# Fitting an antibody to 5-hydroxyisourate hydrolase

A surface that mixes arginines, nonpolar side chains and exposed backbone poses a chemical problem: a binder must cover the greasy parts while replacing the water it strips from the polar ones. An antibody Fv faced such a site on 5-hydroxyisourate hydrolase.

Target sequence: MSLSTHVLDTARGRPAPGLQVTCERRDGDGWQHLTTRETNDDGRIGDLLGREELTAGVHRLTFATGAWAAAHGRETFWPEVTVTFEIAAPDEHHHVPLLLSPFGYSTYRGS

Starting Fv: VH: EVQLVESGAEVKKPGSSVKVSCKASGYTSNEYMMHWVRQAPGQGLEWMGGIIFVLGLPYYAQKFQGRVTITADESTSTAYMELSSLRSEDTAVYYCARAKIDYLTRMGVWGQGTTVTVSS VL: QSALTQPASVSGSLGQSVTISCTGTSSIIDPDTLNSWYQQHPGKAPNLMIYENKRQSGVSNRFSGSKSGNTASLTISGLQAEDEADYYCSSLTYNLEWVFGGGTKLTVL

Predicted structure:
Amino acid sequence: MSLSTHVLDTARGRPAPGLQVTCERRDGDGWQHLTTRETNDDGRIGDLLGREELTAGVHRLTFATGAWAAAHGRETFWPEVTVTFEIAAPDEHHHVPLLLSPFGYSTYRGS
Amino acid sequence: EVQLVESGAEVKKPGSSVKVSCKASGYTSNEYMMHWVRQAPGQGLEWMGGIIFVLGLPYYAQKFQGRVTITADESTSTAYMELSSLRSEDTAVYYCARAKIDYLTRMGVWGQGTTVTVSS
Amino acid sequence: QSALTQPASVSGSLGQSVTISCTGTSSIIDPDTLNSWYQQHPGKAPNLMIYENKRQSGVSNRFSGSKSGNTASLTISGLQAEDEADYYCSSLTYNLEWVFGGGTKLTVL
Repeated sequence: MSLSTHVLDTARGRPAPGLQVTCERRDGDGWQHLTTRETNDDGRIGDLLGREELTAGVHRLTFATGAWAAAHGRETFWPEVTVTFEIAAPDEHHHVPLLLSPFGYSTYRGS
Repeated sequence: EVQLVESGAEVKKPGSSVKVSCKASGYTSNEYMMHWVRQAPGQGLEWMGGIIFVLGLPYYAQKFQGRVTITADESTSTAYMELSSLRSEDTAVYYCARAKIDYLTRMGVWGQGTTVTVSS
Repeated sequence: QSALTQPASVSGSLGQSVTISCTGTSSIIDPDTLNSWYQQHPGKAPNLMIYENKRQSGVSNRFSGSKSGNTASLTISGLQAEDEADYYCSSLTYNLEWVFGGGTKLTVL
């Protein structure tokens, strides 16, 4: 079981490769950094947290959308996108993708 | 294996509306875009719009903005396309086609097509 | 009038190769834009052949796609009688809007 993500550049209809994603877990009043990875050529990070790293609690993913857009000559309203969610059952797979366009985004719990 | 089954042929009068359904059967996720593409007799393919199924977010070709409404019912794996203010030039076969979100340009599964005839 | 321009027809003899072009403005086809190609036999739904320079599963390696500047191309080598069909290019434009070319009728001589 793992935490995974997928970033899609919906303005151009393709994955967003080379996009940094930082995962943090809430720790009291602050946030503990767990990992920072980049999306692969398919726009994915399949094991952002592996089975041994998955724990219950409030987590957030921060997508470095501004840096990615600059590197790819894209326009963006989003210097970064942060998605906060709760892992209640760490023995389940959690997929938190980002559908990204210059002036909008969507996310959902996928599979 | 995914299959798309569309509703049956329709004969309509000018000025009326038509609503075509497209049901996905077989094992499917909801992480895809359902496209609507029409083809008038003897003519080419024309994209009308689509909907990202998991989010219920529709997108429309500029030509059809204001006349077409695309919706999805996730509980039945069914997408709908409604075209209003029908004219004789709307006579066409209406296809649905599915593309996974990962490869939005990959319309790899097509419905059989629904013939809509607009005549007085 | 389609924003993607294809020749109305092309022809080739059995065993030869043909190339079908699809040209748009830079906002529709450029080096970063992904396109797809569809084959349609009479009375049938379109069938995906090429997407993003990849062949769809089950499509013969006689079919290949390429792109140069504002032109995408479909090349069919070793022409067979069954290749006689209509061929459409498609491309994503801005804001999740797709466009199809006007179609090309391929005749196998």

All structures were predicted and all outcomes computed from their interfaces, not measured. HC and LC denote the antibody's heavy and light chains, each numbered sequentially. Every variant was compared with the parent sequence, the best design up to that point.

## HC Ile52→Phe, Thr105→Leu; LC Asp32→Tyr, Leu92→Phe

Together these mutations had a strongly negative predicted effect. In the parent sequence, HC Ile52 and Thr105 grazed target Leu99 and Gly13, LC Asp32 made a backbone hydrogen bond to target Arg14, and LC Leu92 lay against target Arg12. Every replacement was larger, suggesting crowding, but the variant could not be placed reliably on the target.

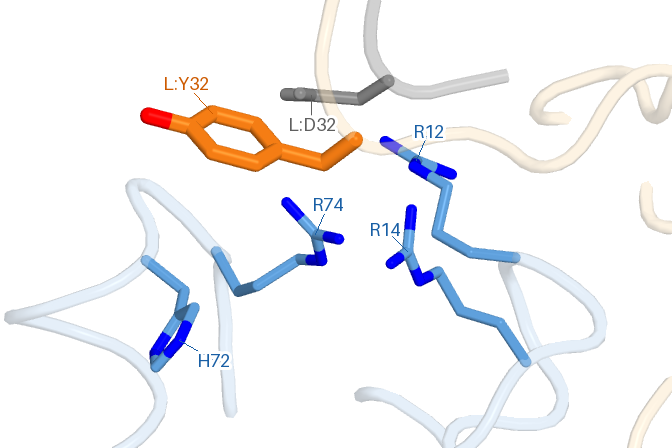
LC Asp32→Tyr near target Arg12, Arg14, His72 and Arg74, with the old side chain gray, the new one orange and target residues blue. Only one of the repeated predictions is pictured each time, with dashes for its possible hydrogen bonds; some don't hold up in repeat predictions, and the text doesn't count them.

## HC Tyr103→Lys; LC Thr33→Tyr, Leu92→Phe, Leu96→Gln

This variant was a much poorer predicted binder. The two CDR-L3 leucines had rested on target Arg12 and Thr10, while HC Tyr103 and LC Thr33 made only marginal contact. No dependable binding geometry emerged, leaving the responsible mutation unknown.

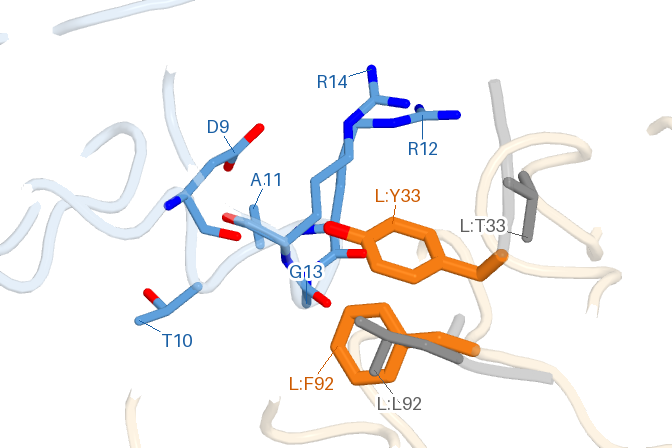
LC Thr33→Tyr and Leu92→Phe, overlaid on the earlier design's pose beside target Asp9 through Arg14.

## HC Glu31→Asp, Tyr103→Pro, Thr105→Ala

The modelled interaction became far weaker. HC Glu31 in CDR-H1 had lain against target Tyr108 and hydrogen-bonded to it. Aspartate has less reach, and proline could distort CDR-H3, but the predicted complex was too uncertain to support either explanation.

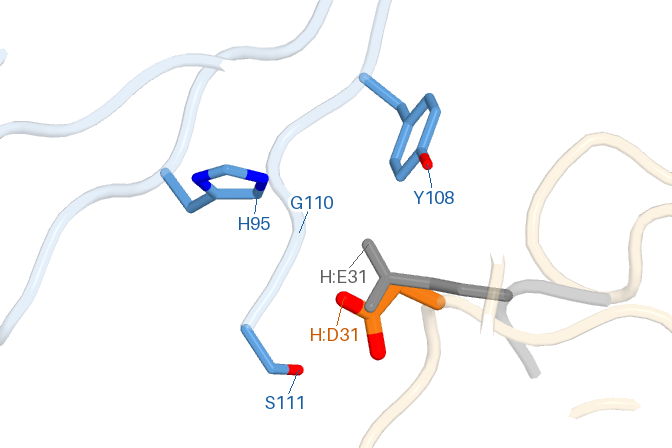
HC Glu31→Asp with target His95, Tyr108, Gly110 and Ser111.

## HC Leu55→Val

Valine at this CDR-H2 position was superior by the score and entered the parent sequence. Leucine had contacted target Ser106 and Tyr108, whereas valine touched Leu99 and Tyr108. Its compact, branched side chain probably fitted this hydrophobic patch more comfortably.

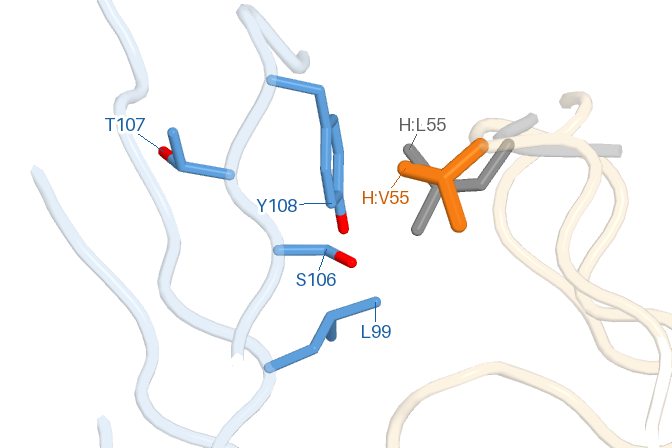
HC Leu55→Val with target Leu99, Ser106, Thr107 and Tyr108.

## LC Leu34→Ile

The predicted effect was neutral, and leucine stayed. Although this CDR-L1 residue had touched target Arg14 in the starting design, neither isomer now made a lasting contact, so the position of its branch presumably mattered little.

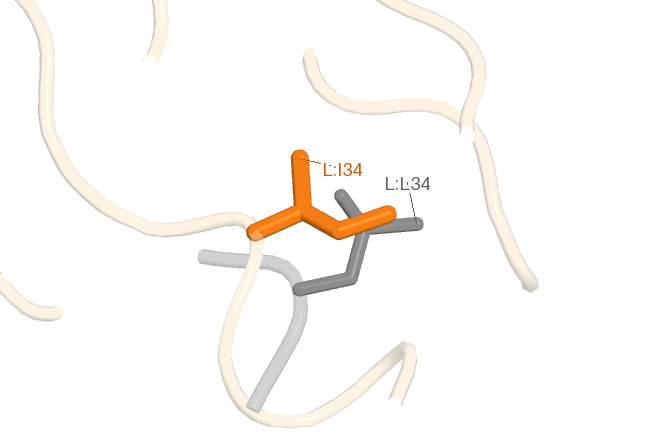
LC Leu34→Ile, with no target residue near enough to show.

## LC Asp32→Tyr

On its own, this mutation was expected to reduce affinity greatly. In the current parent sequence, LC Asp32 lay against target Arg12 and formed a salt bridge with it; tyrosine only brushed Arg12 and Arg14. The bridge from LC Asp30 to Arg12 also vanished, as did the packing of HC Tyr103. New arginine contacts from LC Leu34 and Tyr94 apparently could not offset this wider disturbance.

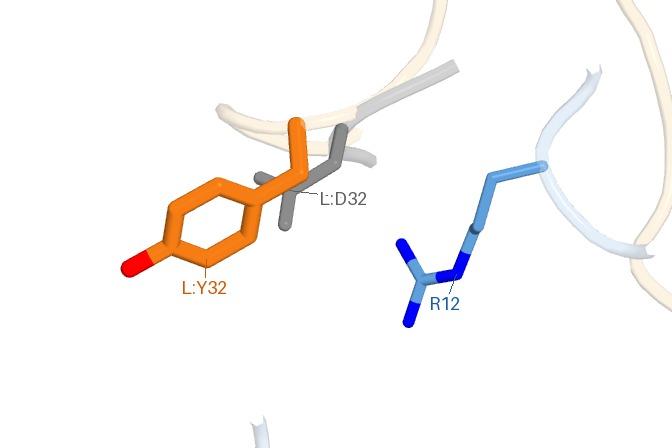
LC Asp32→Tyr beside target Arg12.

## HC Tyr103→Leu

Leucine here gave a poorer predicted binder. The CDR-H3 tyrosine had covered target Arg14 and Pro15, whereas leucine scarcely reached Gly13. A flat aromatic face suits both arginine and proline, and an aliphatic chain was probably an inadequate substitute. LC Asp30 also lost its salt bridge to target Arg12.

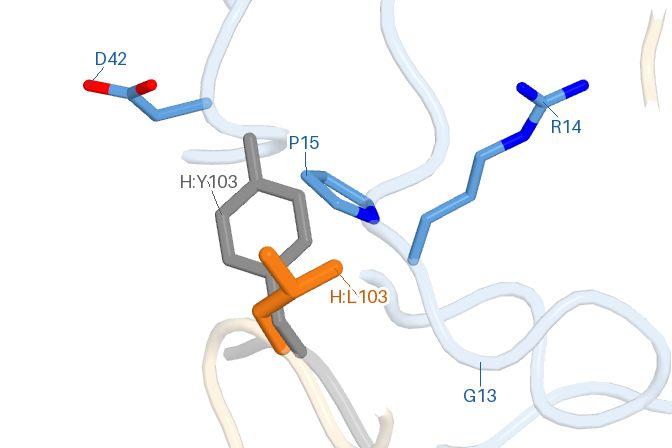
HC Tyr103→Leu with target Gly13, Arg14, Pro15 and Asp42.

## HC Val55→Phe

This variant was far inferior by the score. Valine had nestled against target Leu99 and Tyr108, but phenylalanine yielded no trustworthy arrangement of the complex. The order of valine, then leucine, then phenylalanine suggested that space here was limited.

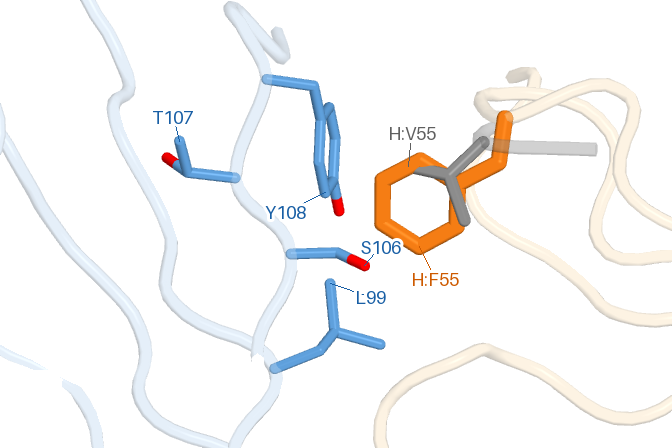
HC Val55→Phe with target Leu99, Ser106, Thr107 and Tyr108.

## HC Asp102→Ile

The mutation sharply weakened the modelled interaction. HC Asp102 in CDR-H3 had formed a salt bridge with target Arg44, which a hydrocarbon side chain cannot do. Losing that charge pair was the likely cause, although the variant's own contacts could not be established.

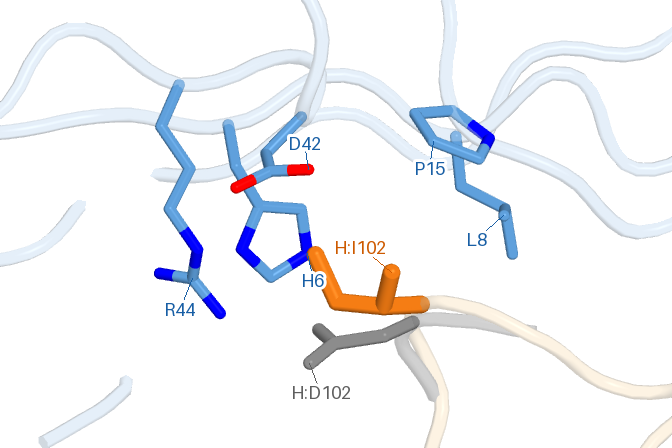
HC Asp102→Ile with target His6, Leu8, Pro15, Asp42 and Arg44.

## LC Leu92→Gln

Glutamine had a negative predicted effect. It preserved leucine's contact with target Arg12 and added hydrogen bonds to the backbone of Thr10, Ala11 and Gly13, while LC Asp32 lost its packing against Arg12. An amide must shed water to enter an interface, and the new bonds may not have repaid that cost.

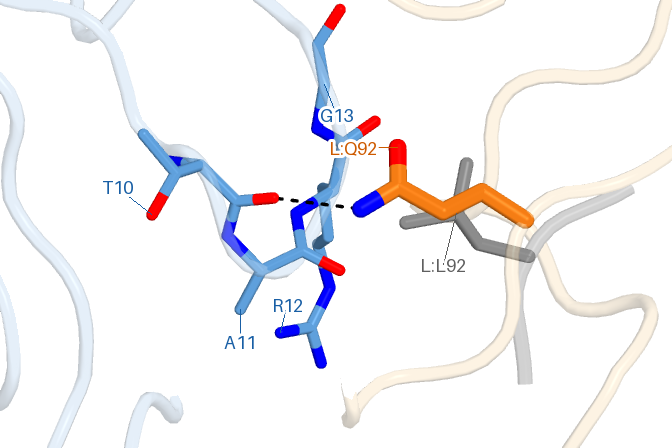
LC Leu92→Gln with target Thr10, Ala11, Arg12 and Gly13.

## HC Leu104→Met; LC Ile29→Val, Asn35→Asp, Leu96→Arg

This combination was expected to enhance affinity and became the parent sequence. HC Met104 kept the backbone-to-backbone hydrogen bond with target Gly13 and exchanged a contact with Leu8 for one with Thr10. LC Asp35 formed a salt bridge with target Arg14, where asparagine had made no stable contact, and HC Thr105 gained a hydrogen bond to the same arginine.

LC Arg96 stayed against target Ala11 and added a hydrogen bond to Thr10, while LC position 29 remained out of contact. The new charge pair was a plausible contributor, but no mutation was tested alone.

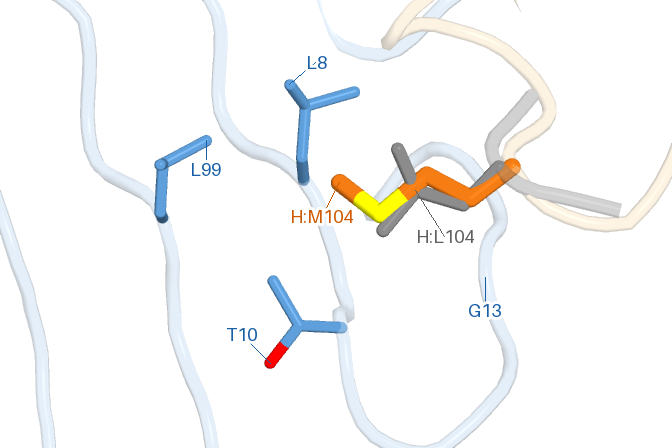
HC Leu104→Met with target Leu8, Thr10, Gly13 and Leu99.

## LC Asp32→Trp

The modelled interaction was essentially unchanged, so aspartate was retained. Tryptophan gave up the salt bridge to target Arg12 but lay against both Arg12 and Arg14. HC Tyr103 gained a hydrogen bond to Arg14 and lost contact with target Pro15.

Bulk alone therefore could not explain the earlier tyrosine result. The broader ring may have compensated better for the missing charge, or the altered parent sequence may have been more tolerant.

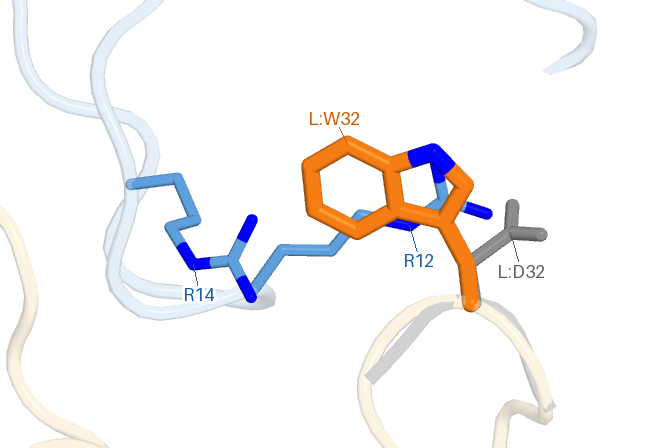
LC Asp32→Trp with target Arg12 and Arg14.

## HC Phe53→Val, Thr105→Gly, Arg106→Lys

These mutations produced a better predicted binder and were carried forward. HC positions 53 and 106 had no persistent target contact before or after, and glycine gave up threonine's hydrogen bond to target Arg14.

The gains lay elsewhere: HC Met104 reached target Leu8, LC Asp32 made a backbone hydrogen bond to Arg14, and LC Arg96 hydrogen-bonded to target Ser101. CDR-H3 may have settled differently, though the individual contributions could not be separated.

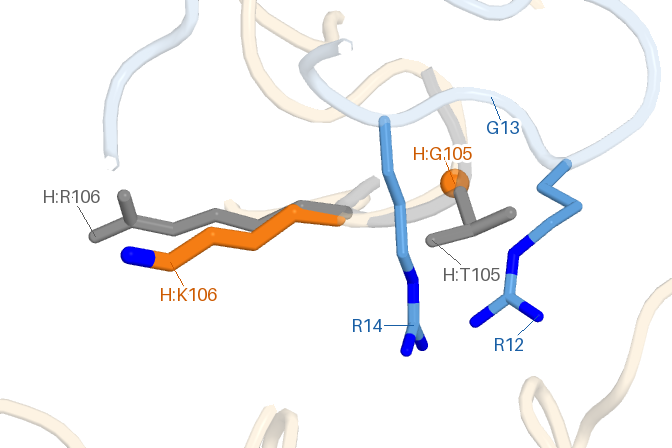
HC Thr105→Gly and Arg106→Lys with target Arg12, Gly13 and Arg14.

## LC Asn95→Gly

By the score this variant was level with the parent sequence, and it was not adopted. Neither residue at this CDR-L3 position engaged the target. LC Arg96 lost its hydrogen bond to target Ser101, suggesting that this bond was worth little.

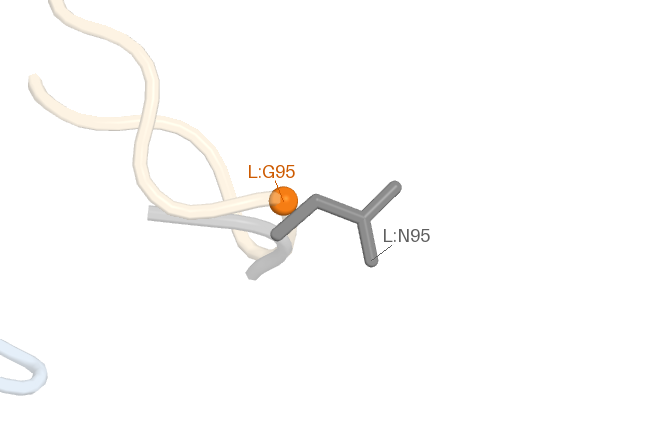
LC Asn95→Gly, with no target residue within drawing range.

## HC Val55→Leu; LC Thr33→Asp, Asn53→Gly

The combined predicted effect was negative. HC Leu55 touched target Ser106 as well as Leu99 and Tyr108, and LC position 53 stayed out of contact. LC Asp33 replaced threonine's packing against target Arg12 and Arg14 with a salt bridge to Arg12.

Meanwhile, LC Asp32 lost its own bridge to that arginine, and HC Met104 left target Leu8. The extra acid may simply have displaced its neighbour, and leucine had already proved less favorable at HC position 55.

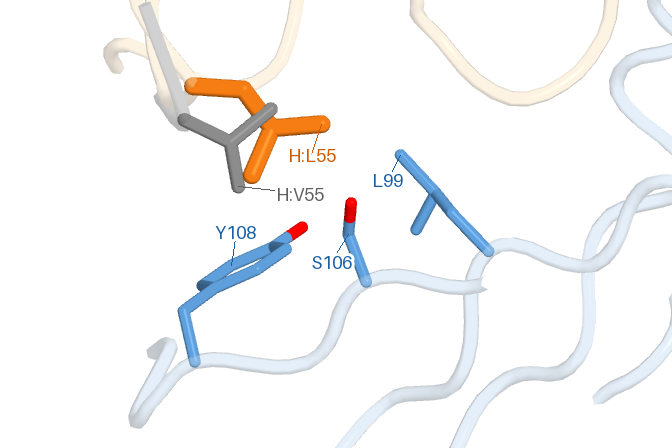
HC Val55→Leu with target Leu99, Ser106 and Tyr108.

## LC Thr33→Leu

With leucine the modelled interaction grew stronger, and the mutation joined the parent sequence. Like threonine, it lay against target Arg12 and Arg14. Arginine carries its charge on a hydrocarbon stalk, which a larger nonpolar neighbour could probably cover better. LC Glu52 also gained packing against Arg14, although LC Asp32 lost its packing against Arg12 and LC Arg96 its bond to target Ser101.

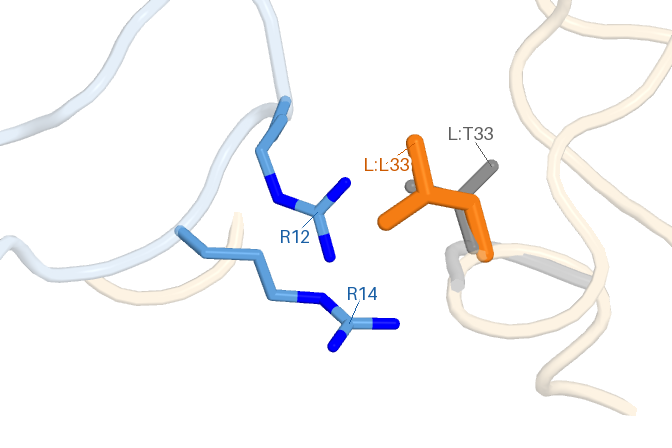
LC Thr33→Leu with target Arg12 and Arg14.

## HC Met104→Ser; LC Glu52→Tyr, Arg96→His

This set was expected to reduce affinity. HC Ser104 preserved the backbone hydrogen bond to target Gly13 but lost methionine's packing against Leu8 and Gly13. LC Tyr52 in CDR-L2 touched target Arg14 without glutamate's salt bridge, and LC His96 kept target Ala11 but released Thr10. HC Ile101 also parted from target Leu99. Any of these losses could have contributed.

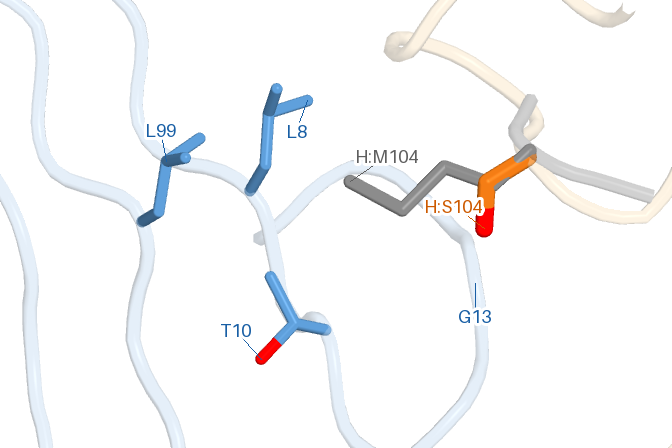
HC Met104→Ser with target Leu8, Thr10, Gly13 and Leu99.

## LC Arg96→Gln

Glutamine gave a comparable predicted binder, and arginine remained. Contact with target Ala11 survived, while the packing against Thr10 and the hydrogen bond to its backbone disappeared. Those interactions apparently offered little net benefit.

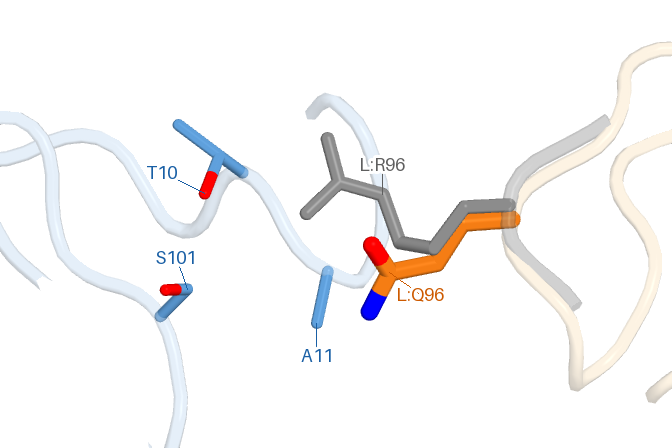
LC Arg96→Gln with target Thr10, Ala11 and Ser101.

## The resulting design and the target's preferences

The best design was the variant that introduced LC Thr33→Leu, a far better predicted binder than the starting Fv, with a confidently modelled interface. It also carried HC Phe53→Val, Leu55→Val, Leu104→Met, Thr105→Gly and Arg106→Lys, together with LC Ile29→Val, Asn35→Asp and Leu96→Arg.

Final Fv: VH: EVQLVESGAEVKKPGSSVKVSCKASGYTSNEYMMHWVRQAPGQGLEWMGGIIVVVGLPYYAQKFQGRVTITADESTSTAYMELSSLRSEDTAVYYCARAKIDYMGKMGVWGQGTTVTVSS VL: QSALTQPASVSGSLGQSVTISCTGTSSIVDPDLLDSWYQQHPGKAPNLMIYENKRQSGVSNRFSGSKSGNTASLTISGLQAEDEADYYCSSLTYNREWVFGGGTKLTVL

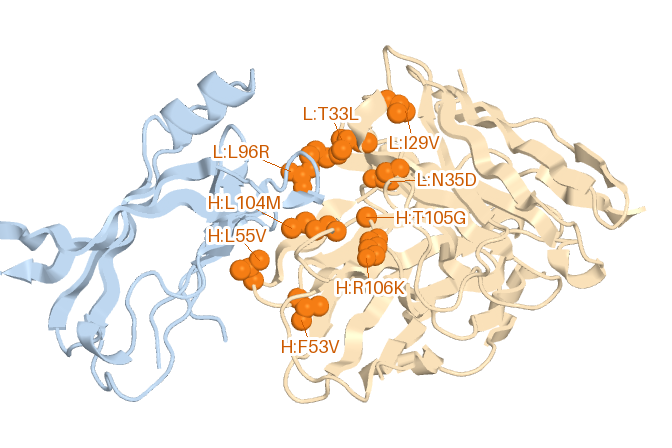
The final complex, with the target pale blue, the antibody pale orange and side chains that differ from the start as orange spheres.

The predictions favored giving the target's arginines both countercharge and nonpolar cover. LC Asp30 paired with target Arg12, LC Asp35 and Glu52 with Arg14, and HC Asp102 with Arg44. LC Leu33 and Leu92 and the aromatic HC Tyr103 supplied the cover around Arg12 and Arg14.

Against target Leu99 and Tyr108, the models preferred a small hydrophobic residue at HC position 55, with HC Glu31 and Val54 also holding Tyr108. HC Ile101 and Met104 covered target Leu8, and the Met104 backbone bonded to target Gly13. LC positions 34, 95 and 96 tolerated the single mutations tried.

The predictions argued against bulk at HC position 55, loss of the acid at HC 102 or the ring at HC 103, tyrosine at LC 32, and a polar amide at LC 92, even one that added hydrogen bonds.